Researcher: The target is the beta subunit of a bacterial ring-hydroxylating dioxygenase.

Target sequence: MTGTLLDTAPAVDVDPKAVEQFLYHEARLQDEHRYDDWEALWAAEDILYWVPTREGADPTREVSYIYDNRSRLASRIRQLNTGVRHSQAPQSRLRRLISNIEIGASDGGVAVESNFMLVESRRALMTIWAGRTAHLLQRSNGSFKIKRKVVTLVNCEEAIGNLAFLV

Starting binder: MSILEKFIESLREEFPDSEFVDELIEFLKEENPDGKVTLDEVYWFTKKVNEDMYDEIFDFVNKFRKKIRQ

Co-folded model of the target and the binder:
Amino acid sequence: MTGTLLDTAPAVDVDPKAVEQFLYHEARLQDEHRYDDWEALWAAEDILYWVPTREGADPTREVSYIYDNRSRLASRIRQLNTGVRHSQAPQSRLRRLISNIEIGASDGGVAVESNFMLVESRRALMTIWAGRTAHLLQRSNGSFKIKRKVVTLVNCEEAIGNLAFLV
Amino acid sequence: MSILEKFIESLREEFPDSEFVDELIEFLKEENPDGKVTLDEVYWFTKKVNEDMYDEIFDFVNKFRKKIRQ
């Protein structure tokens, strides 16, 4: 797999800096809890937001932390906006870094993999979260829309409670 | 059996007389017609509807996850 994204024939018609800026913008929206702006980054239909409980999981045979189509994503954002999720109080203070960005072609768009590390501060407790994100992006009006986002947390197989913020 | 049906069956086995778990099961069926299980929904529904059961549901989920992996 490590050589596939370095095989450049199908992938190189996108500016890598534009992809990086998109990922940094998404990260800021997530860190600032700008839920409506984050939802607007997603394509209108046929999307997947997936946070598995295991690398290589089959969501038909295992539970997921998050497995959203468009409808469930909209419901998630509505819930976040109304504050009905009890785990939101107090709201986490977040800062995440995005790095190790690899860009390649995929059927249906631009495949992007990246690492993140974020610090969460909540109730005087500092927690480090980290993982690998696989995005499938579509070009749209000089920028991008998200078709797929799969987030594999480094501790996804451990006992993880409620996710109180967007990963 | 779908993973949702397995999850529900295990919930009923662990909590046979819980009105809350009956409500949780109905919620999961309504929200997951595709037979998938989203733990985030399980946890926020529990905190919303019966926060006192959160630790028991958390422990159940983690036992279920270990069982499925075997």

Modeller: Every structure and binding effect discussed here is a prediction, with no measurement behind it.

Researcher: The first round is I3M. In the binder's first helix, I3 rests against target residues T60, R61 and E62. What happens?

Modeller: The modelled interaction gets weaker, so I3 stays. Methionine trades T60 for V63, and binder K36 loses touch with target P59 and T60. The cost may lie in these surrounding shifts more than in methionine itself.

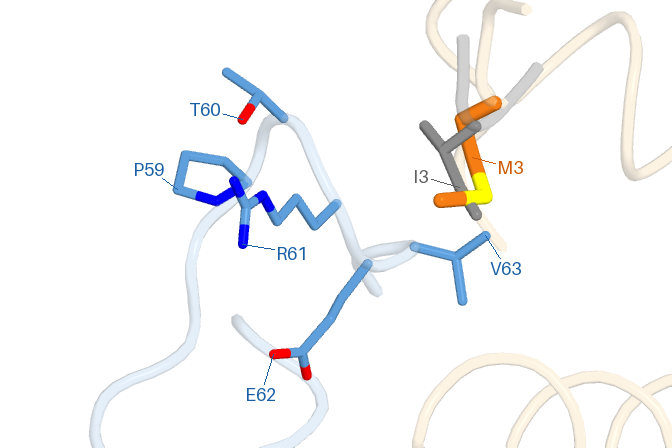
I3M beside target P59 to V63, with the old side chain gray, the new one orange and target residues blue. Here and below, any dashes link polar atoms that lie close in one sampled model; some don't hold up in repeat predictions, and the text doesn't count them.

Researcher: What about D34V? This binder loop aspartate forms a salt bridge with target R72.

Modeller: It is disfavored by the calculation and dropped. Valine finds no lasting partner on the target, and losing the charge pair probably explains the result.

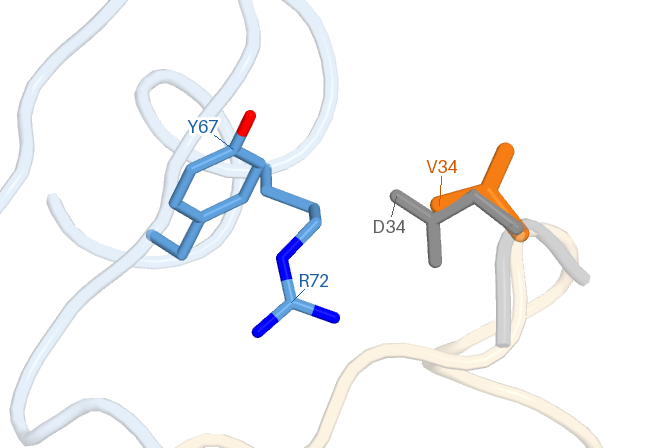
D34V with target Y67 and R72.

Researcher: Next is D40S, in the binder's third helix. D40 has a backbone hydrogen bond to target Y65 and salt bridges to R76 and R85.

Modeller: The modelled interaction gets stronger, and this becomes the parent sequence, the one on which further substitutions are made. Serine keeps the backbone pairing, bonds additionally to the Y65 backbone and hydrogen-bonds to R76. A small hydroxyl side chain may fit beside this target strand better than a carboxylate.

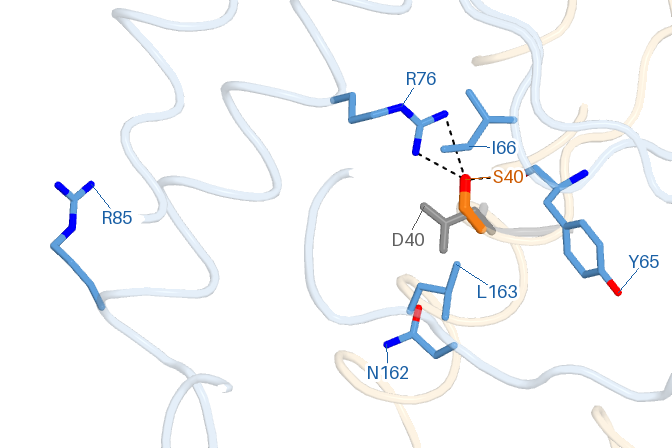
D40S with target Y65, R76 and R85.

Researcher: And E31L+L39R? Binder E31, in the second helix, hydrogen-bonds to target S75 and, through its backbone, R72. Binder L39, in the third, lies against V63 and Y65 and pairs with the backbone of S64 and Y65.

Modeller: The calculation strongly disfavors the pair, so it is discarded. The binder cannot be placed reliably, leaving no new contacts to read. Putting a charge into leucine's hydrophobic site is a plausible cause, but this round does not separate the substitutions.

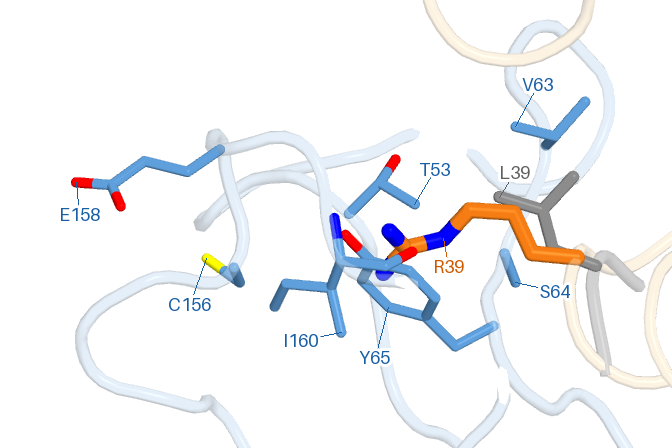
L39R, overlaid on the parent sequence's pose, with target V63, S64 and Y65.

Researcher: How does I3M fare with S40 in place? Binder I3 still touches target T60, R61 and E62.

Modeller: This time the modelled interaction is about the same, and I3 is retained. Methionine again shifts toward V63, while binder S40 and Y43 gain contact with target Y65. Its effect apparently depends on the rest of the sequence.

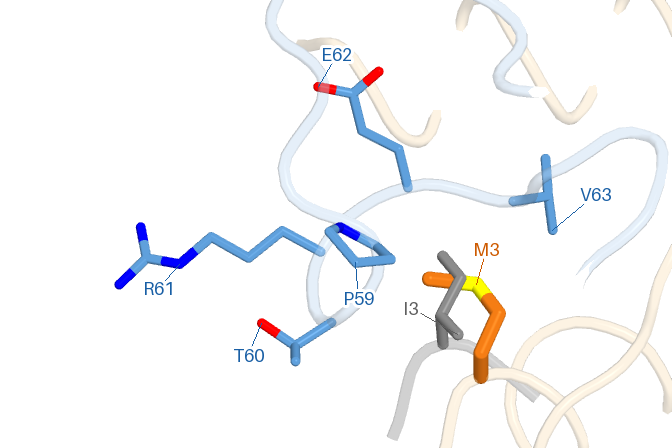
I3M with target P59 to V63.

Researcher: What does Y43T do? From the binder's third helix, Y43 lies against G161 and N162 in a target loop.

Modeller: The modelled interaction gets much weaker, so tyrosine stays. Threonine only grazes N162, and binder V37 loses its backbone bond to target S64. The broad ring probably covers this loop in a way threonine cannot.

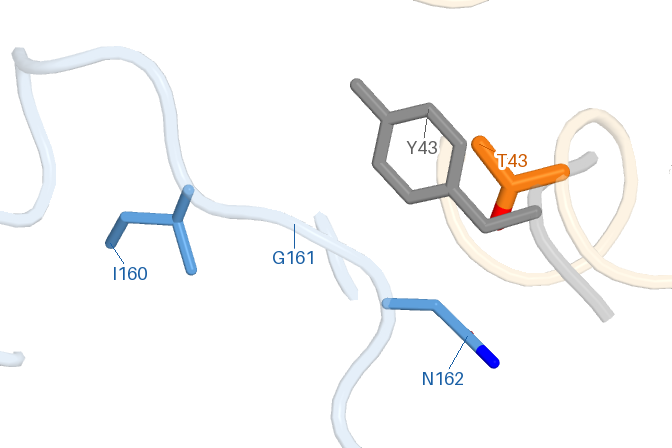
Y43T with target I160, G161 and N162.

Researcher: And Y43Q, replacing that same ring against G161 and N162?

Modeller: It too is heavily disfavored by the calculation. Glutamine touches N162 and hydrogen-bonds to target Y65 and the I160 backbone, yet binder V37 again loses its bond to S64. New polar contacts seem a poor exchange for aromatic packing here.

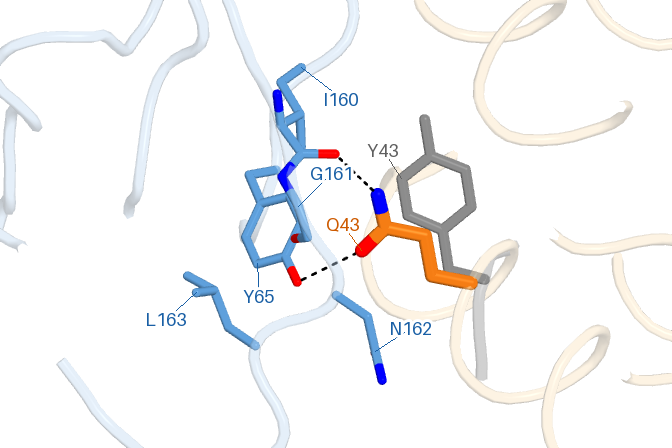
Y43Q with target Y65 and I160 to L163.

Researcher: Now E31A, alone. Binder E31 has those hydrogen bonds to target R72 and S75.

Modeller: Predicted binding hardly changes, and the parent sequence stands. Alanine makes only faint contact with R72, suggesting that the glutamate's bonds contribute little.

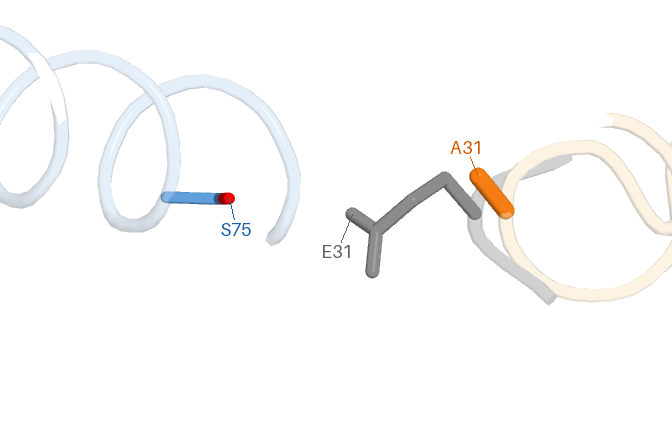
E31A with target S75.

Researcher: What of F58I? In the binder's fourth helix, F58 sits on target A159, I160 and G161.

Modeller: That weakens the modelled interaction and is not kept. Isoleucine merely brushes A159 and G161. Although hydrophobic, it probably lacks the reach and flat shape of phenylalanine.

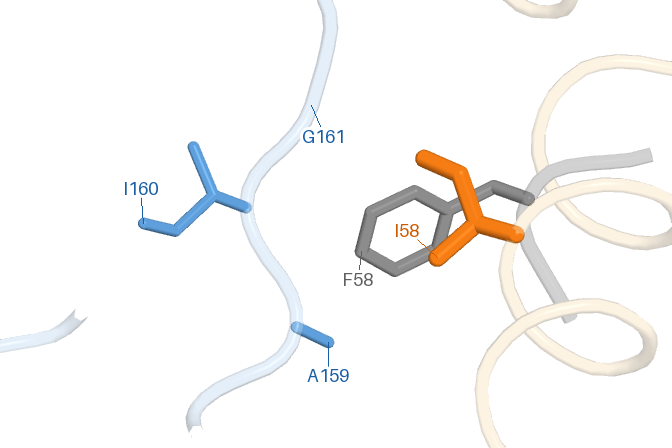
F58I with target A159, I160 and G161.

Researcher: Next comes E31D+E51I. Binder E31 bonds to target R72 and S75, and E51, in the binder's fourth helix, hydrogen-bonds to target Q88.

Modeller: The calculation shows no real preference, so neither is adopted. D31 keeps the backbone bond to R72, I51 has no stable contact, and binder E41 picks up target R76 and Q79. The lost bonds may be minor, or offset by the new ones.

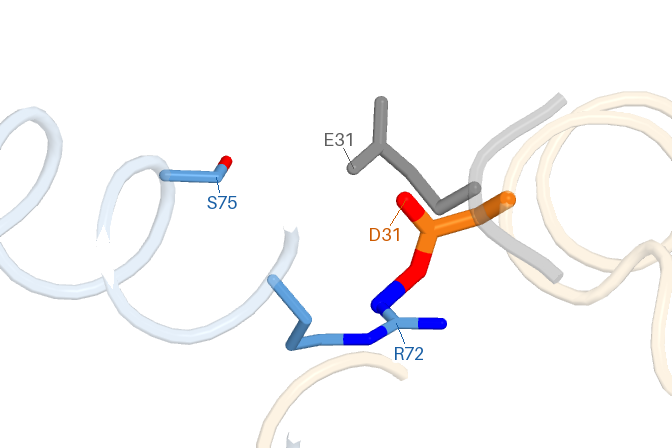
E31D with target R72 and S75.

Researcher: How about E51N+F58W? That changes the binder's contacts with target Q88 and with A159 to G161.

Modeller: The modelled interaction gets weaker, and both are left behind. N51 loses Q88, while tryptophan covers the same residues as phenylalanine. The larger ring may fit less well, but the contacts do not settle which substitution is responsible.

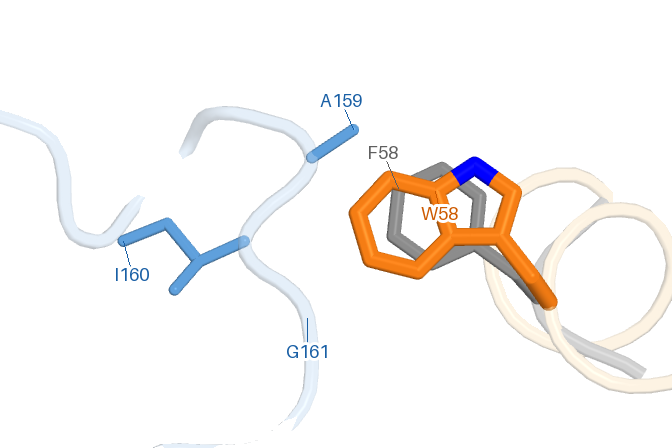
F58W with target A159, I160 and G161.

Researcher: And Y43Q+W44N? In the binder's third helix, Y43 meets target G161 and N162, and W44 leans on Q79 in a target helix.

Modeller: This pair is disfavored by a wide margin in the calculation. Q43 only skims I160 to N162, and N44 leaves Q79 to hydrogen-bond with N162. Y43Q alone already carries a large predicted cost, so the effect of W44N is unclear.

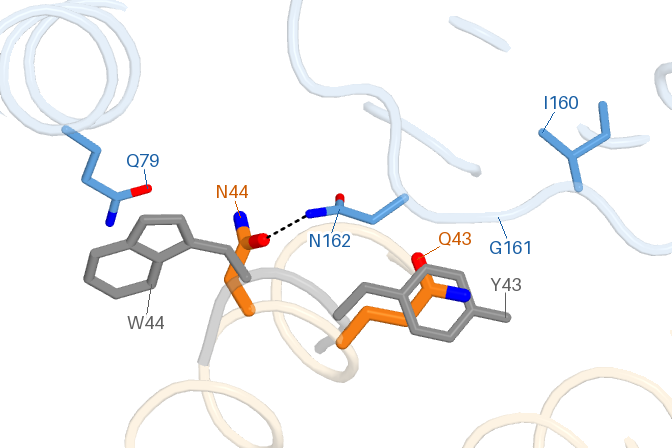
Y43Q+W44N with target Q79 and I160 to N162.

Researcher: What happens with I3Q, a polar residue where binder I3 meets target T60, R61 and E62?

Modeller: The modelled interaction holds about level, leaving the parent sequence as it is. Glutamine hydrogen-bonds to the backbone of P59 and E62 and touches V63, while binder V37 loses its bond to S64. Gains and losses may cancel.

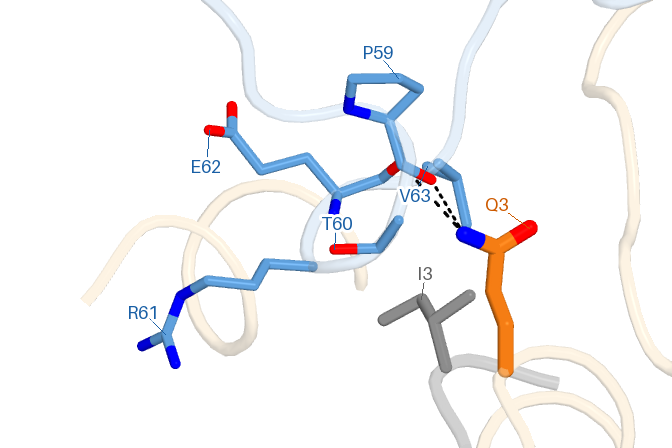
I3Q with target P59 to V63.

Researcher: Then V37L. This binder loop valine touches target V63 and pairs with S64, backbone to backbone.

Modeller: Leucine is disfavored by the calculation, so valine stays. Its own contacts persist, but binder I3 loses target T60 and E62, and binder F64 loses target V63. The extra bulk may nudge these neighbors away.

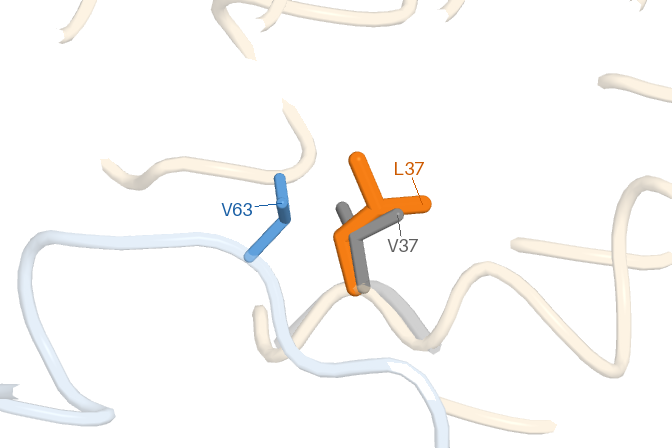
V37L with target V63.

Researcher: What about K36F+N62Q? Binder K36, in the same loop, contacts target P59 and Y67, and binder N62, in the fourth helix, contacts A159.

Modeller: Together they strengthen the modelled interaction and join S40 in the parent sequence. F36 touches T60 as well as P59 and Y67, and Q62 stays on A159. Binder E31 also gains a salt bridge to target R72. A ring plausibly suits the proline and tyrosine surface, though neither substitution can be credited alone.

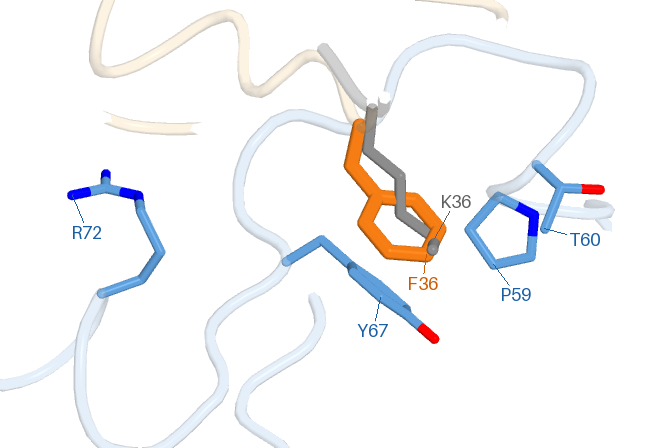
K36F with target P59, T60, Y67 and R72.

Researcher: Now F36V+R65M. Binder F36 covers target P59, T60 and Y67. Binder R65, in the fourth helix, lies against T53 and V63 and hydrogen-bonds to target Y65 and the backbone of C156 and E158.

Modeller: There is little change in predicted binding, and the pair is not carried forward. V36 keeps only Y67, and M65 keeps the packing without the hydrogen bonds. Contacts around target R72 rearrange, with binder N32 and D34 engaging it, but that does not clearly explain why the losses are tolerated.

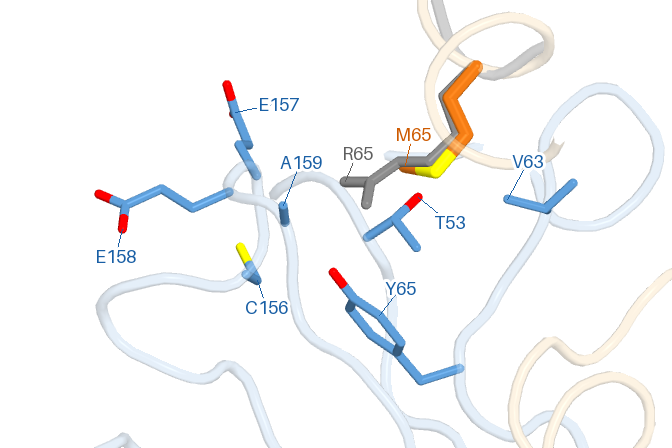
R65M with target T53, V63, Y65, C156 and E158.

Researcher: And T38N? Just before the binder's third helix, T38 rests on I66 and Y67 of the target strand.

Modeller: Asparagine is favored by the calculation and enters the parent sequence. It preserves that packing and adds hydrogen bonds to R76 and the Y67 backbone. Its amide probably reaches polar partners that threonine cannot.

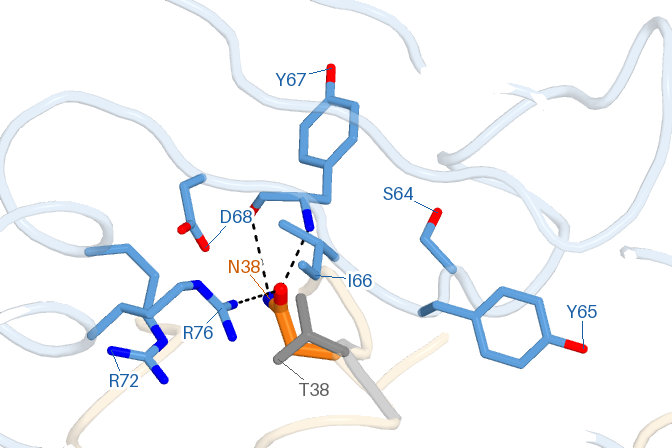
T38N with target I66, Y67 and R76.

Researcher: Which design comes out best overall?

Modeller: The one carrying K36F+T38N+D40S+N62Q. Its modelled interaction is much stronger than the starting binder's, and its interface is predicted with confidence.

Its sequence: MSILEKFIESLREEFPDSEFVDELIEFLKEENPDGFVNLSEVYWFTKKVNEDMYDEIFDFVQKFRKKIRQ

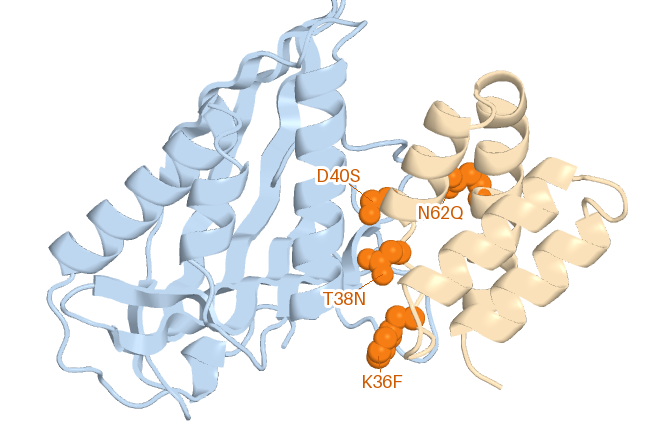
The whole final complex, with the target pale blue, the binder pale orange and side chains that differ from the start as orange spheres.

Researcher: So what does this target want from a binder?

Modeller: The predictions favor a close fit of binder positions 37 to 40 along target V63 to Y67, held by backbone hydrogen bonds. That means a compact valine at 37, probably a hydrophobic residue at 39, and small, neutral polar side chains at 38 and 40 that bond to both the strand and R76. They also favor aromatic rings against the target loop from A159 to N162, with tyrosine at binder position 43 and phenylalanine at 58. Binder F36 and Q62 are favored as a pair, while position 31 and, depending on background, position 3 look more permissive.

Above all, the calculation argues against removing the ring at 43, even in return for hydrogen bonds. It also disfavors isoleucine at 58, extra bulk at 37 and, in the starting binder, valine in place of D34. Arginine at 39 and tryptophan at 58 deserve caution, though each appears only alongside another substitution.